Client: Which surface of the target does the binder cover?

Consultant: The target is a phage tail assembly chaperone-like domain-containing protein, and the modelled site spans a strand, helical segments and nearby loops. It mixes aromatic, polar and charged side chains. Nothing is measured in a lab: both the structures and the verdict on each mutation come from computed predictions.

Client: Here is the target sequence: MADIKITKDGVSNTISGSMAFAQEAYPTSEGYSHEDVTPTLTSEEVTEEKELQARNWRDSELYRTDSLSLLTDHPKKTEIAAYRVKLRDWPSTSDFPDTRPTL

The starting binder is an antibody Fv, numbered sequentially along each chain: VH: QVQLQESGPGLVKPSQTLSLTCSFSGFSLSTPGYLVGWIRQPSGKGLEWLAYIFAKDTAYYNPSLKSRLTISKDTSKNQVSLKITSVTAADTAVYFCARIRLYEDVYWGQGTLVTVSS VL: DIQMTQSTSSLSASVGDRVTITCRASQRIGNFLAWYQQKPGKAVKLLIYYASNLASGVPSRFSGSGSGTDYTLTISSLQQEDFATYFCQQFKSEPFTFGQGTKLEIK

Modelled complex:
Amino acid sequence: MADIKITKDGVSNTISGSMAFAQEAYPTSEGYSHEDVTPTLTSEEVTEEKELQARNWRDSELYRTDSLSLLTDHPKKTEIAAYRVKLRDWPSTSDFPDTRPTL
Amino acid sequence: QVQLQESGPGLVKPSQTLSLTCSFSGFSLSTPGYLVGWIRQPSGKGLEWLAYIFAKDTAYYNPSLKSRLTISKDTSKNQVSLKITSVTAADTAVYFCARIRLYEDVYWGQGTLVTVSS
Amino acid sequence: DIQMTQSTSSLSASVGDRVTITCRASQRIGNFLAWYQQKPGKAVKLLIYYASNLASGVPSRFSGSGSGTDYTLTISSLQQEDFATYFCQQFKSEPFTFGQGTKLEIK
């Protein structure tokens, strides 16, 4: 996975993908030029991206279980409530962001 | 005008292969920058892209499903097909095809329901 | 994978209200974000491309904003036909993932 700078009429944007993908999605026949600008990320930048991704996954799991947590007769009600506590607490644990809570 | 129409079997039994066809008009998939892709939506749930294909037959697949997916095109018929092998109940969804150009110009079909059930 | 999160699963609103729907990316995606409108039995409709550009034929009461990781879709004065489900999608990096959707319901 590379970072490809696409440029048309002096306006540039960067997408993540192969050069082949970038050339097919944004072809030179439509006026695009392409440059591989893949940076070497610092360890801090890598960590920030991991943590952002982990929080968004956690939020999506809280969203997915939100309506289930309100059902009083759901057969897994207690397990879902415990899972949601694990999700909320996860960023403060040593498992964050590398090891996701499981239901 | 751009139009896309999905067709599929409606009902498929578990472990079988699901085959879908997108028939389209108003554009050609031989033109650079155009792609046709497949997206699905299980009932009451979010959208999940599956695969897409460009003019040069280069295909791209959702990695979580890649081993079960095959996308192909027949440019002379203006059709794109998707196969999903070894289906389960989790594959029950509405299946959409869409034409995308430069991610500025997007047209979807109306979708076709496929149910996986014994 | 880049996860797209719409933290609100449903909103209730009345005709004439100003409505804001949010979408957050797990990584920076710049302006590579689209907004879609989905109604049962109808083709999904592109509303906004490149985060802020109004798609052809979309009413001007719709607008998009944001950059980096945080994005909003705004409907300035809600109309009867705007009750639908709204999805964001990123197309910065494969796989091109969608938000879970926000259903806008009549109050």
């Amino acid at each position: 996975m590379a970072d490809i700078k696409i440029t048309k009429d002096g306006v540039s944007n960067t997408i993540s993908g192969s050069m082949a993908f970038a050339q097919e999605a944004y072809p030179t026949s439509e006026g695009y030029s392409h440059e591989d600008v893949t940076p070497t990320l610092t360890s801090e930048e890598v960590t920030e991206e991991k943590e952002l991704q982990a929080r968004n996954w956690r939020d999506s799991e809280l969203y997915r279980t939100d309506s289930l947590s309100l059902l009083t007769d759901h057969p897994k009600k207690t397990e879902i409530a415990a899972y949601r506590v694990k999700l909320r607490d996860w960023p403060s644990t040593s498992d964050f962001p590398d090891t996701r809570p499981t239901l | 005008q751009v139009q896309l129409q999905e067709s599929g079997p409606g009902l498929v039994k578990p472990s079988q292969t699901l085959s879908l066809t997108c028939s389209f008009s108003g554009f050609s998939l031989s033109t650079p920058g155009y792609l046709v892709g497949w997206i699905r939506q299980p009932s009451g749930k979010g959208l999940e892209w599956l695969a897409y294909i460009f003019a040069k037959d280069t295909a791209y697949y959702n990695p979580s499903l890649k081993s079960r997916l095959t996308i192909s095109k027949d440019t002379s018929k203006n059709q794109v097909s998707l196969k999903i092998t070894s289906v389960t109940a989790a594959d029950t969804a509405v299946y959409f095809c869409a034409r995308i150009r430069l991610y500025e110009d997007v047209y979807w079909g109306q979708g076709t329901l496929v149910t996986v059930s014994s | 994978d880049i996860q797209m999160t719409q933290s609100t699963s449903s909103l209730s609103a009345s005709v004439g209200d100003r409505v804001t729907i949010t979408c957050r990316a797990s990584q920076r995606i710049g302006n590579f974000l689209a907004w879609y409108q989905q109604k049962p039995g109808k083709a999904v409709k592109l509303l906004i491309y490149y985060a802020s550009n109004l798609a052809s034929g979309v009413p001007s009461r719709f607008s998009g904003s944001g950059s980096g990781t945080d994005y909003t879709l705004t409907i300035s004065s809600l109309q009867q036909e705007d009750f639908a489900t709204y999805f964001c999608q990123q197309f910065k990096s494969e796989p091109f993932t969608f938000g879970q959707g926000t259903k806008l319901e009549i109050k």

Each trial builds on the best design so far. What does light Ser93Arg, in CDR-L3, do?

Consultant: Predicted affinity is about unchanged, so the serine stays. The arginine lies against target Met1 and Ser16, but the starting design has no reliable pose to compare it with.

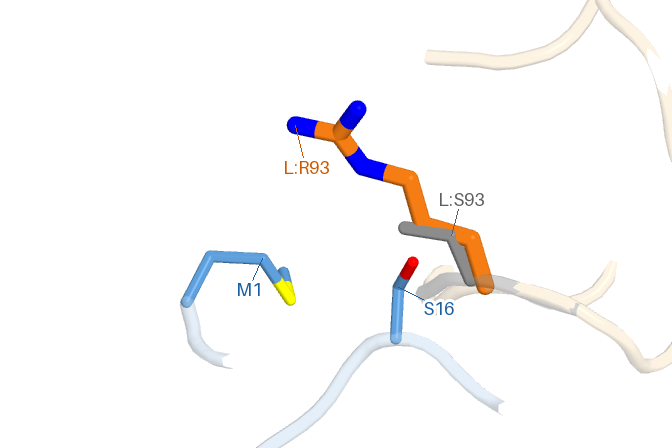
Light Ser93Arg with target Met1 and Ser16, showing the old side chain in gray, the new one in orange and target residues in blue. In every panel, a dashed line is a polar contact in that particular model; the text follows the consensus of the predictions, so the two can differ.

Client: What about heavy Phe54Asn in CDR-H2, with light Phe91Met and Glu94Asp in CDR-L3?

Consultant: They are predicted to destabilize the complex and are dropped. Two aromatic rings disappear and an acid shortens, but neither design is placed confidently, so contacts cannot explain the loss.

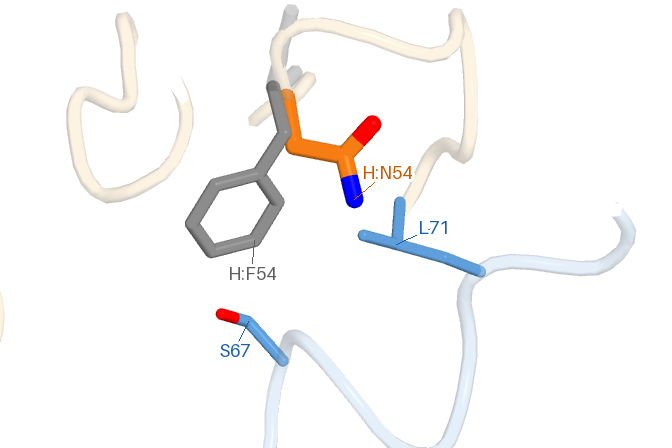
Heavy Phe54Asn near target Ser67 and Leu71, with the old binder overlaid on the new pose.

Client: And light Lys92Tyr, in CDR-L3?

Consultant: Predicted affinity rises, making this the best design so far. A definite pose emerges, with light Tyr92 resting on target Ile15 and Ser16 and forming a backbone-to-backbone hydrogen bond with Ser16. The ring may help seat the loop along the strand, although that bond does not require tyrosine.

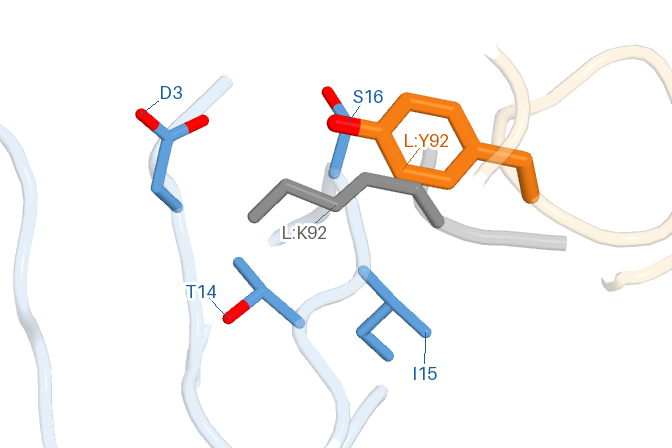
Light Lys92Tyr beside target Thr14, Ile15 and Ser16.

Client: How do heavy Leu102Pro in CDR-H3, light Phe32Tyr in CDR-L1 and light Tyr92Ser fare?

Consultant: Predicted affinity falls sharply, and none is kept. Beforehand, heavy Leu102 meets target Phe21 and Tyr26, light Phe32 meets target Ile6, Asn13 and Ile15, and light Tyr92 lies along the strand. Afterwards the pose is uncertain. With three contact points altered, no single mutation takes the blame.

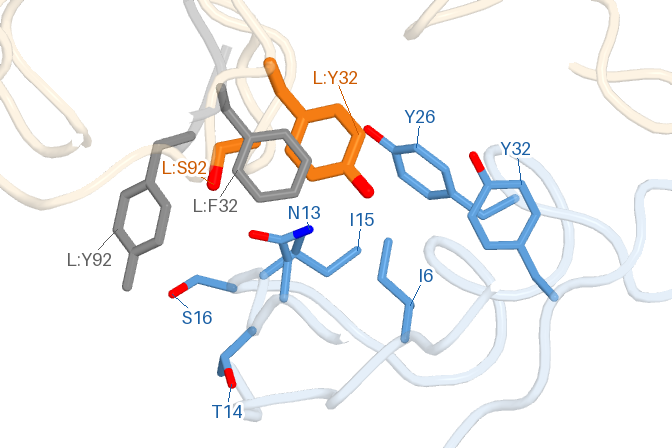
Light Phe32Tyr and Tyr92Ser with target Ile6, Asn13, Ile15 and Ser16.

Client: What happens with heavy Gly33Tyr in CDR-H1, heavy Phe54Val, and light Gly30Pro in CDR-L1?

Consultant: This set is predicted to destabilize the complex greatly and is discarded. Heavy Gly33 has a backbone hydrogen bond with target Glu24, heavy Phe54 covers target Phe21, Glu24 and Ala25, and light Gly30 grazes target Asn13. The variant has no dependable pose. Crowding at a glycine or loss of the phenylalanine ring could contribute.

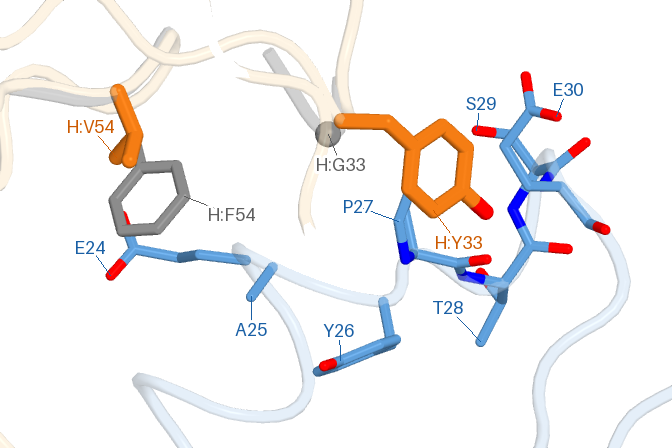
Heavy Gly33Tyr and Phe54Val overlaid on the earlier pose, near target Glu24, Ala25 and Pro27.

Client: What does heavy Glu104Asp, in CDR-H3, do?

Consultant: It is predicted to stabilize the complex and joins light Tyr92 in the best design so far. Neither acid touches the target consistently, so contacts do not explain the gain. The shorter side chain might influence the loop's shape.

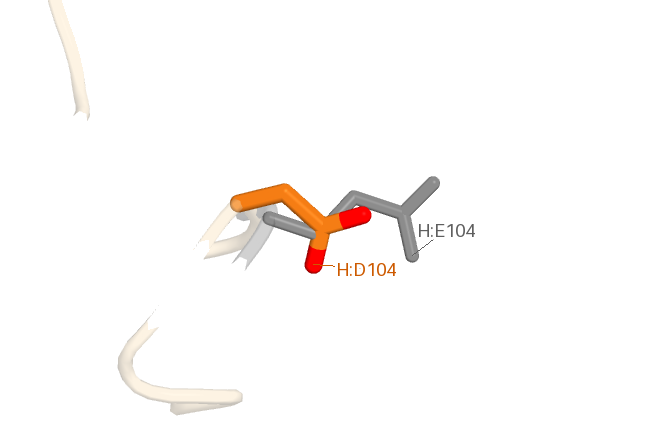
Heavy Glu104Asp, with no target residue close enough to draw.

Client: And heavy Pro32Ala in CDR-H1, with light Gly30Tyr and Glu94Thr?

Consultant: There is a large fall in predicted affinity, so they are left behind. Heavy Ala32 still meets target Pro27, as the proline does. Light position 30 loses its faint contact with target Asn13, and light position 94 stops brushing target Met1, Ser16 and Phe21. Such small losses hardly explain the fall; loop shape or charge may matter.

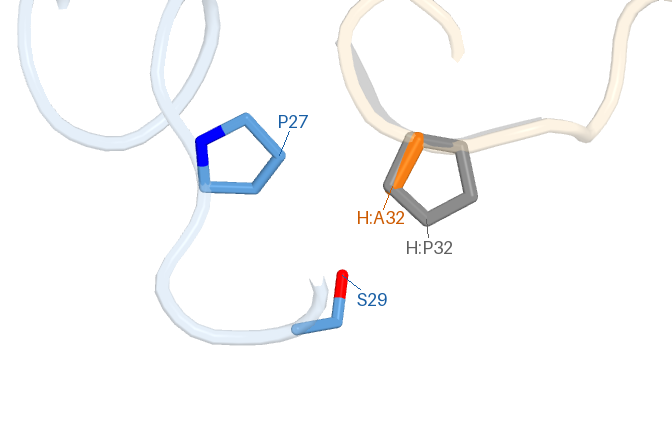
Heavy Pro32Ala beside target Pro27 and Ser29.

Client: How about heavy Ile100Val, in CDR-H3?

Consultant: Predicted affinity holds roughly level, and isoleucine remains. Neither residue has a lasting target contact, which may be why removing one carbon matters little.

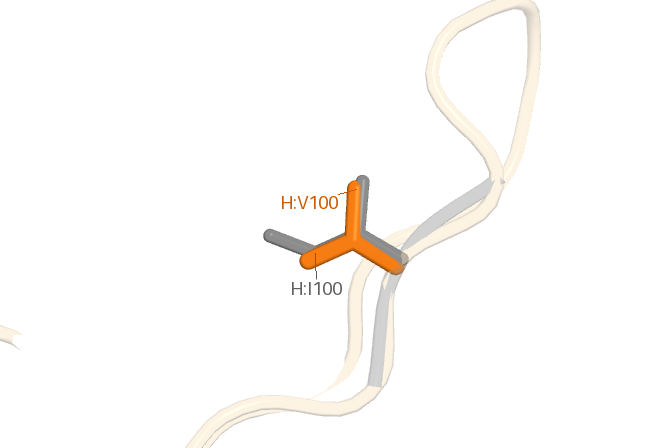
Heavy Ile100Val, with the old binder overlaid on the new pose and no target residue within drawing range.

Client: What comes of heavy Gly33Ile, together with heavy Thr58Arg and Tyr60His in CDR-H2?

Consultant: Predicted affinity falls steeply, and all are dropped. In the best design so far, all three positions meet target Glu24: heavy Gly33 bonds to its backbone, heavy Thr58 skims it, and heavy Tyr60 hydrogen-bonds to it while leaning on target Phe21. The variant cannot be placed reliably, perhaps because this cluster is disturbed.

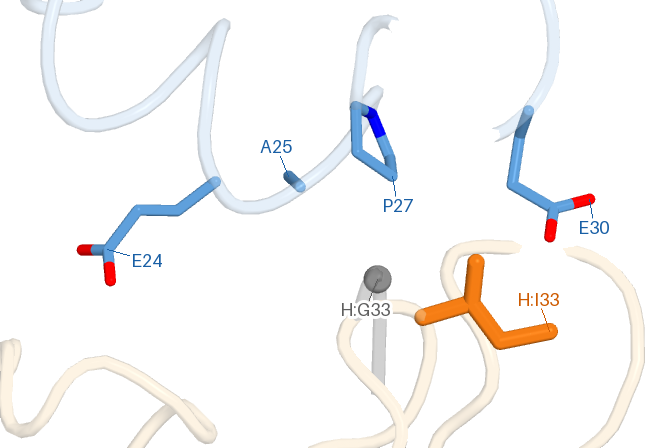
Heavy Gly33Ile overlaid on the earlier pose, near target Glu24, Ala25, Pro27 and Glu30.

Client: And the trial combining heavy Tyr52Thr in CDR-H2 with light Phe32Leu and Ser93Tyr?

Consultant: It is predicted to destabilize the complex severely and is set aside. It removes the heavy Tyr52 ring from target Phe21 and the light Phe32 ring from target Asn13 and Ile15, and adds bulk where light Ser93 just reaches target Met1 and Ser16. No clear pose remains. The smaller replacements may cover those surfaces poorly.

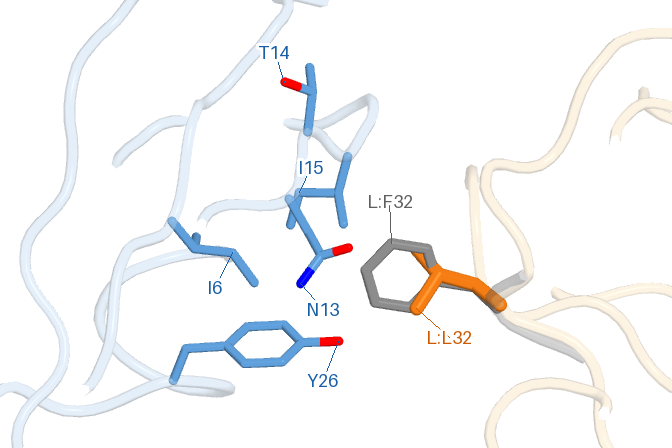
Light Phe32Leu overlaid on the earlier pose, near target Ile6, Asn13 and Ile15.

Client: What does heavy Gly33Val do alone?

Consultant: Predicted affinity falls a long way, so glycine stays. The pose with its backbone bond to target Glu24 gives way to an uncertain one. This close approach probably leaves little room for a side chain, or needs glycine's flexibility, which also fits the trials containing tyrosine and isoleucine here.

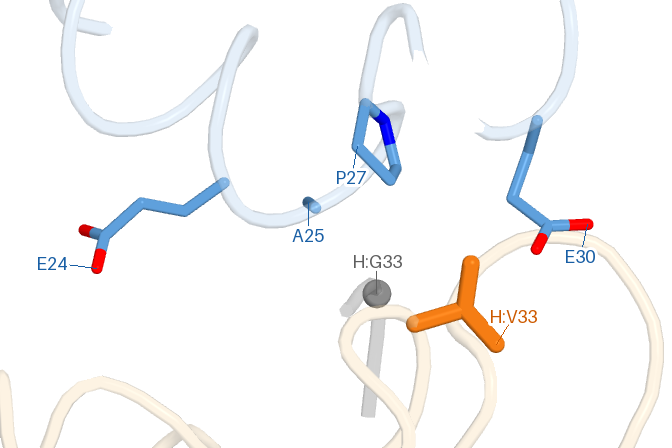
Heavy Gly33Val with target Glu24, Ala25, Pro27 and Glu30.

Client: How do heavy Leu102Ile and Tyr103Ser, both in CDR-H3, fare with light Tyr92Asp?

Consultant: They are predicted to destabilize the complex strongly and are not adopted. Beforehand, heavy Leu102 contacts target Phe21 and Tyr26, heavy Tyr103 contacts target Tyr26 and Tyr32, and light Tyr92 covers target Ile15 and Ser16. The variant finds no convincing pose, possibly because small polar groups replace two rings on largely nonpolar surfaces.

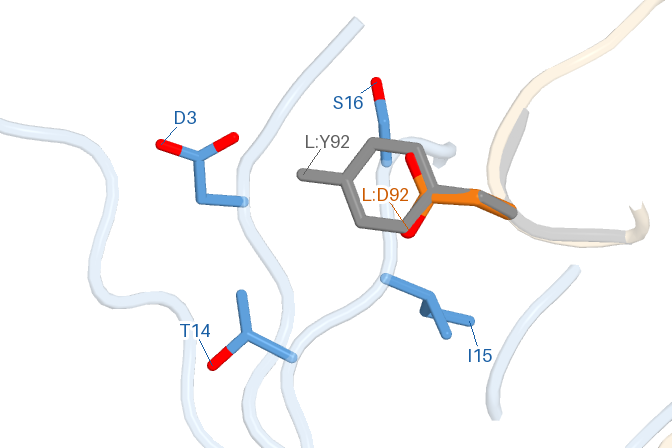
Light Tyr92Asp overlaid on the earlier pose, near target Asp3, Thr14, Ile15 and Ser16.

Client: What about heavy Arg101Pro, in CDR-H3?

Consultant: Predicted affinity falls heavily, and arginine is retained. It forms a salt bridge with target Glu30, whereas the proline variant has no trustworthy placement. Proline both removes the charge and restricts the backbone, so either could be responsible.

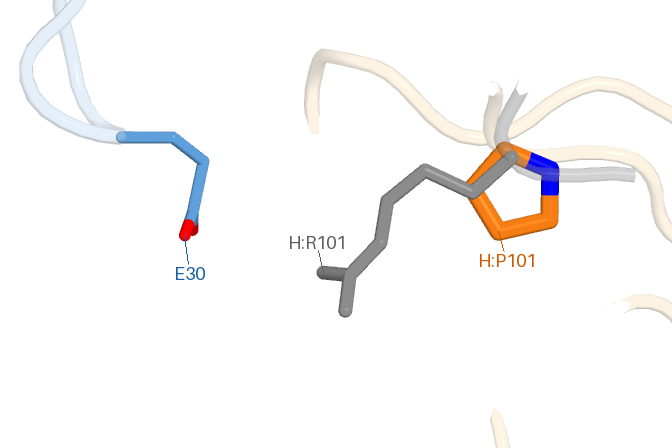
Heavy Arg101Pro beside target Glu30.

Client: And heavy Tyr52Arg and Leu102Met with light Ser93Tyr?

Consultant: The complex is predicted to be greatly destabilized, so none carries forward. The binder adopts a different pose. Heavy position 52 leaves target Phe21 and grazes Gln53, while heavy position 102 trades target Phe21 and Tyr26 for Glu49. Light position 93 moves from target Met1 and Ser16 to Trp57 and Ser60, hydrogen-bonding to the latter. These new contacts apparently fail to compensate.

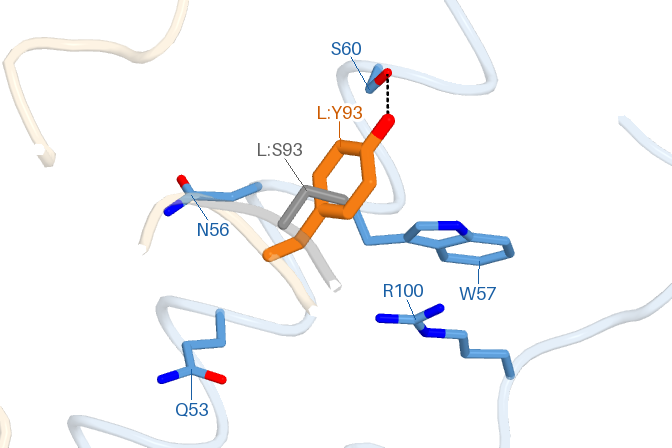
Light Ser93Tyr near target Gln53, Trp57 and Ser60, with the old binder overlaid on the new pose.

Client: What does heavy Leu102Asn do by itself?

Consultant: It brings a steep fall in predicted affinity, so leucine stays. Leucine nestles against target Phe21 and Tyr26, while asparagine leaves the pose unresolved. The two are similar in size, suggesting that a polar amide suits this aromatic neighbourhood poorly.

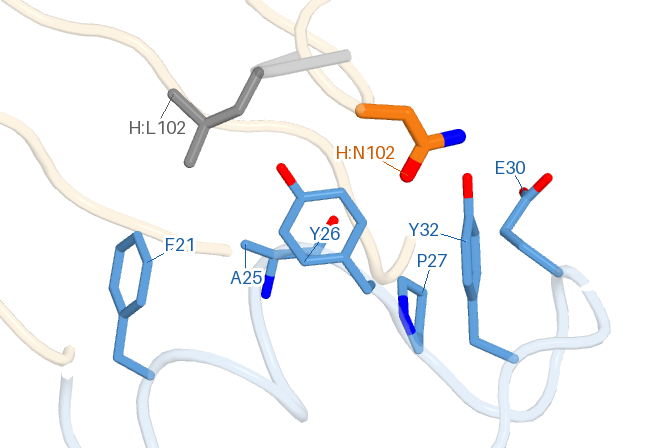
Heavy Leu102Asn with target Phe21, Ala25, Tyr26 and Glu30.

Client: How about heavy Tyr103Phe, with light Tyr92Lys and Pro95Ser in CDR-L3?

Consultant: Predicted affinity rises sharply, and all three enter the best design so far. Without its hydroxyl, heavy Phe103 sits on target Ala25 and Tyr26 instead of Tyr26 and Tyr32. Light position 92, lysine again, keeps its contact with target Ile15 and backbone bond with Ser16, and adds a hydrogen bond to the Thr14 backbone. Light Ser95 brushes target Met1, where proline has no steady contact.

Elsewhere, heavy Tyr60 gains a hydrogen bond to the target Phe21 backbone, and light Glu94 settles against target Met1. Heavy Leu102 shifts from target Phe21 and Tyr26 to Glu30, and light Tyr50 loses its hydrogen bond to target Asn13. Removing the hydroxyl and the proline may let the loops reseat, but no mutation can be credited alone.

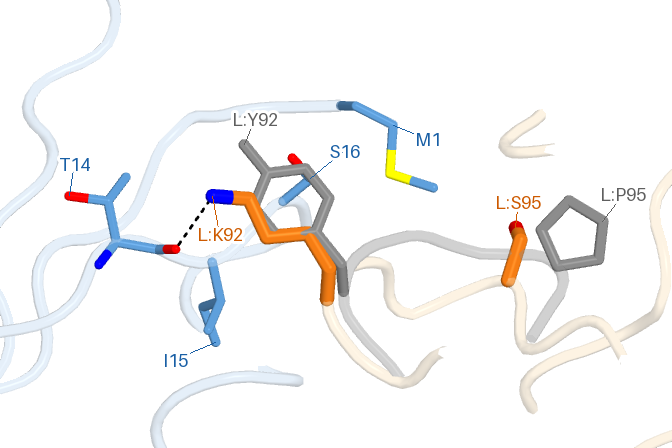
Light Tyr92Lys and Pro95Ser near target Met1, Thr14, Ile15 and Ser16, with the old binder overlaid on the new pose.

Client: What follows from heavy Arg101Lys and Phe103Glu with light Ser93Gly?

Consultant: They are predicted to destabilize the complex substantially and are discarded. Heavy Lys101 preserves the salt bridge with target Glu30, but heavy Glu103 exchanges packing against target Ala25 and Tyr26 for a hydrogen bond to Tyr32. Light position 93 skims target Ser16 and Phe21 rather than Met1 and Ser16. Heavy Lys56, heavy Leu102 and light Lys92 lose their packing against target Glu24, Glu30 and Ile15, respectively. Replacing a ring with an acid near target Glu30 is a plausible cause, though it is not isolated.

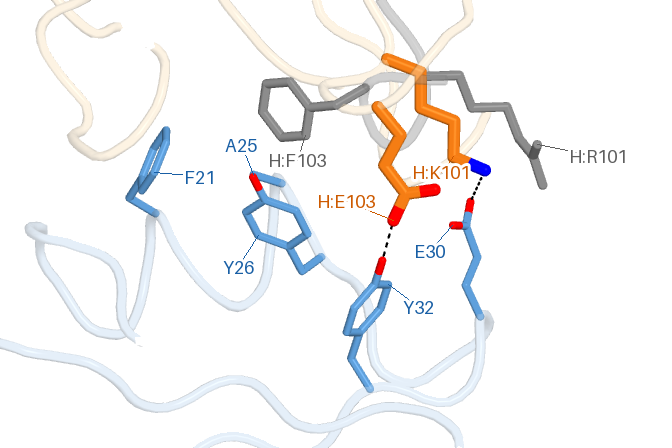
Heavy Phe103Glu and Arg101Lys with target Ala25, Tyr26, Glu30 and Tyr32.

Client: And heavy Asp57Gly, in CDR-H2?

Consultant: Predicted affinity hardly moves, so aspartate stays. Neither residue engages the target steadily, and changes elsewhere may cancel. Heavy Thr58 replaces heavy Tyr60 in hydrogen-bonding to target Glu24, light Phe32 gains contact with target Ile6, and light Glu94 loses a hydrogen bond to target Ser18.

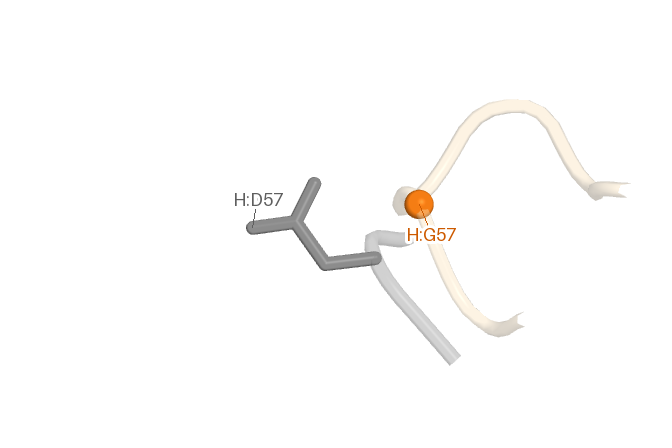
Heavy Asp57Gly, with no target residue near enough to show.

Client: Which design is best overall?

Consultant: It carries heavy Tyr103Phe, heavy Glu104Asp and light Pro95Ser, with light position 92 back at its original lysine. Its predicted affinity is far above the start's, and its interface is modelled with confidence. Its sequence is: VH: QVQLQESGPGLVKPSQTLSLTCSFSGFSLSTPGYLVGWIRQPSGKGLEWLAYIFAKDTAYYNPSLKSRLTISKDTSKNQVSLKITSVTAADTAVYFCARIRLFDDVYWGQGTLVTVSS VL: DIQMTQSTSSLSASVGDRVTITCRASQRIGNFLAWYQQKPGKAVKLLIYYASNLASGVPSRFSGSGSGTDYTLTISSLQQEDFATYFCQQFKSESFTFGQGTKLEIK

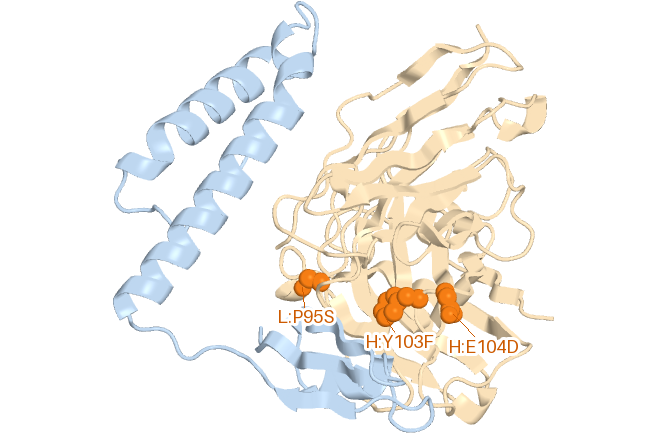
The whole final complex, with the target pale blue, the binder pale orange and side chains differing from the start as orange spheres.

Client: So what does this target want from a binder?

Consultant: The predictions favor aromatic rings around target Phe21, supplied by heavy Tyr52, Phe54 and Tyr60 and light Phe96, with heavy Phe103 over target Ala25 and Tyr26. Single mutations support glycine at heavy 33 against target Glu24, arginine at heavy 101 opposite target Glu30, leucine at heavy 102 and, without direct contact, aspartate at heavy 104.

Along the strand, they favor light Phe32 on target Asn13 and Ile15, and backbone bonds from light Lys92 and Glu94 to target Ser16, with that glutamate also bonding to target Ser18. The preference at light 92 seems to depend on context: tyrosine wins in the starting design, while lysine works alongside the later mutations. Light framework residues Gln3 and Ser7 reach target Trp57 and Tyr63, though no trial tests them.

The predictions disfavor bulk at heavy 33, proline at heavy 101, a polar amide at heavy 102 and, on the weaker evidence of combined mutations, small or acidic replacements for the interface rings.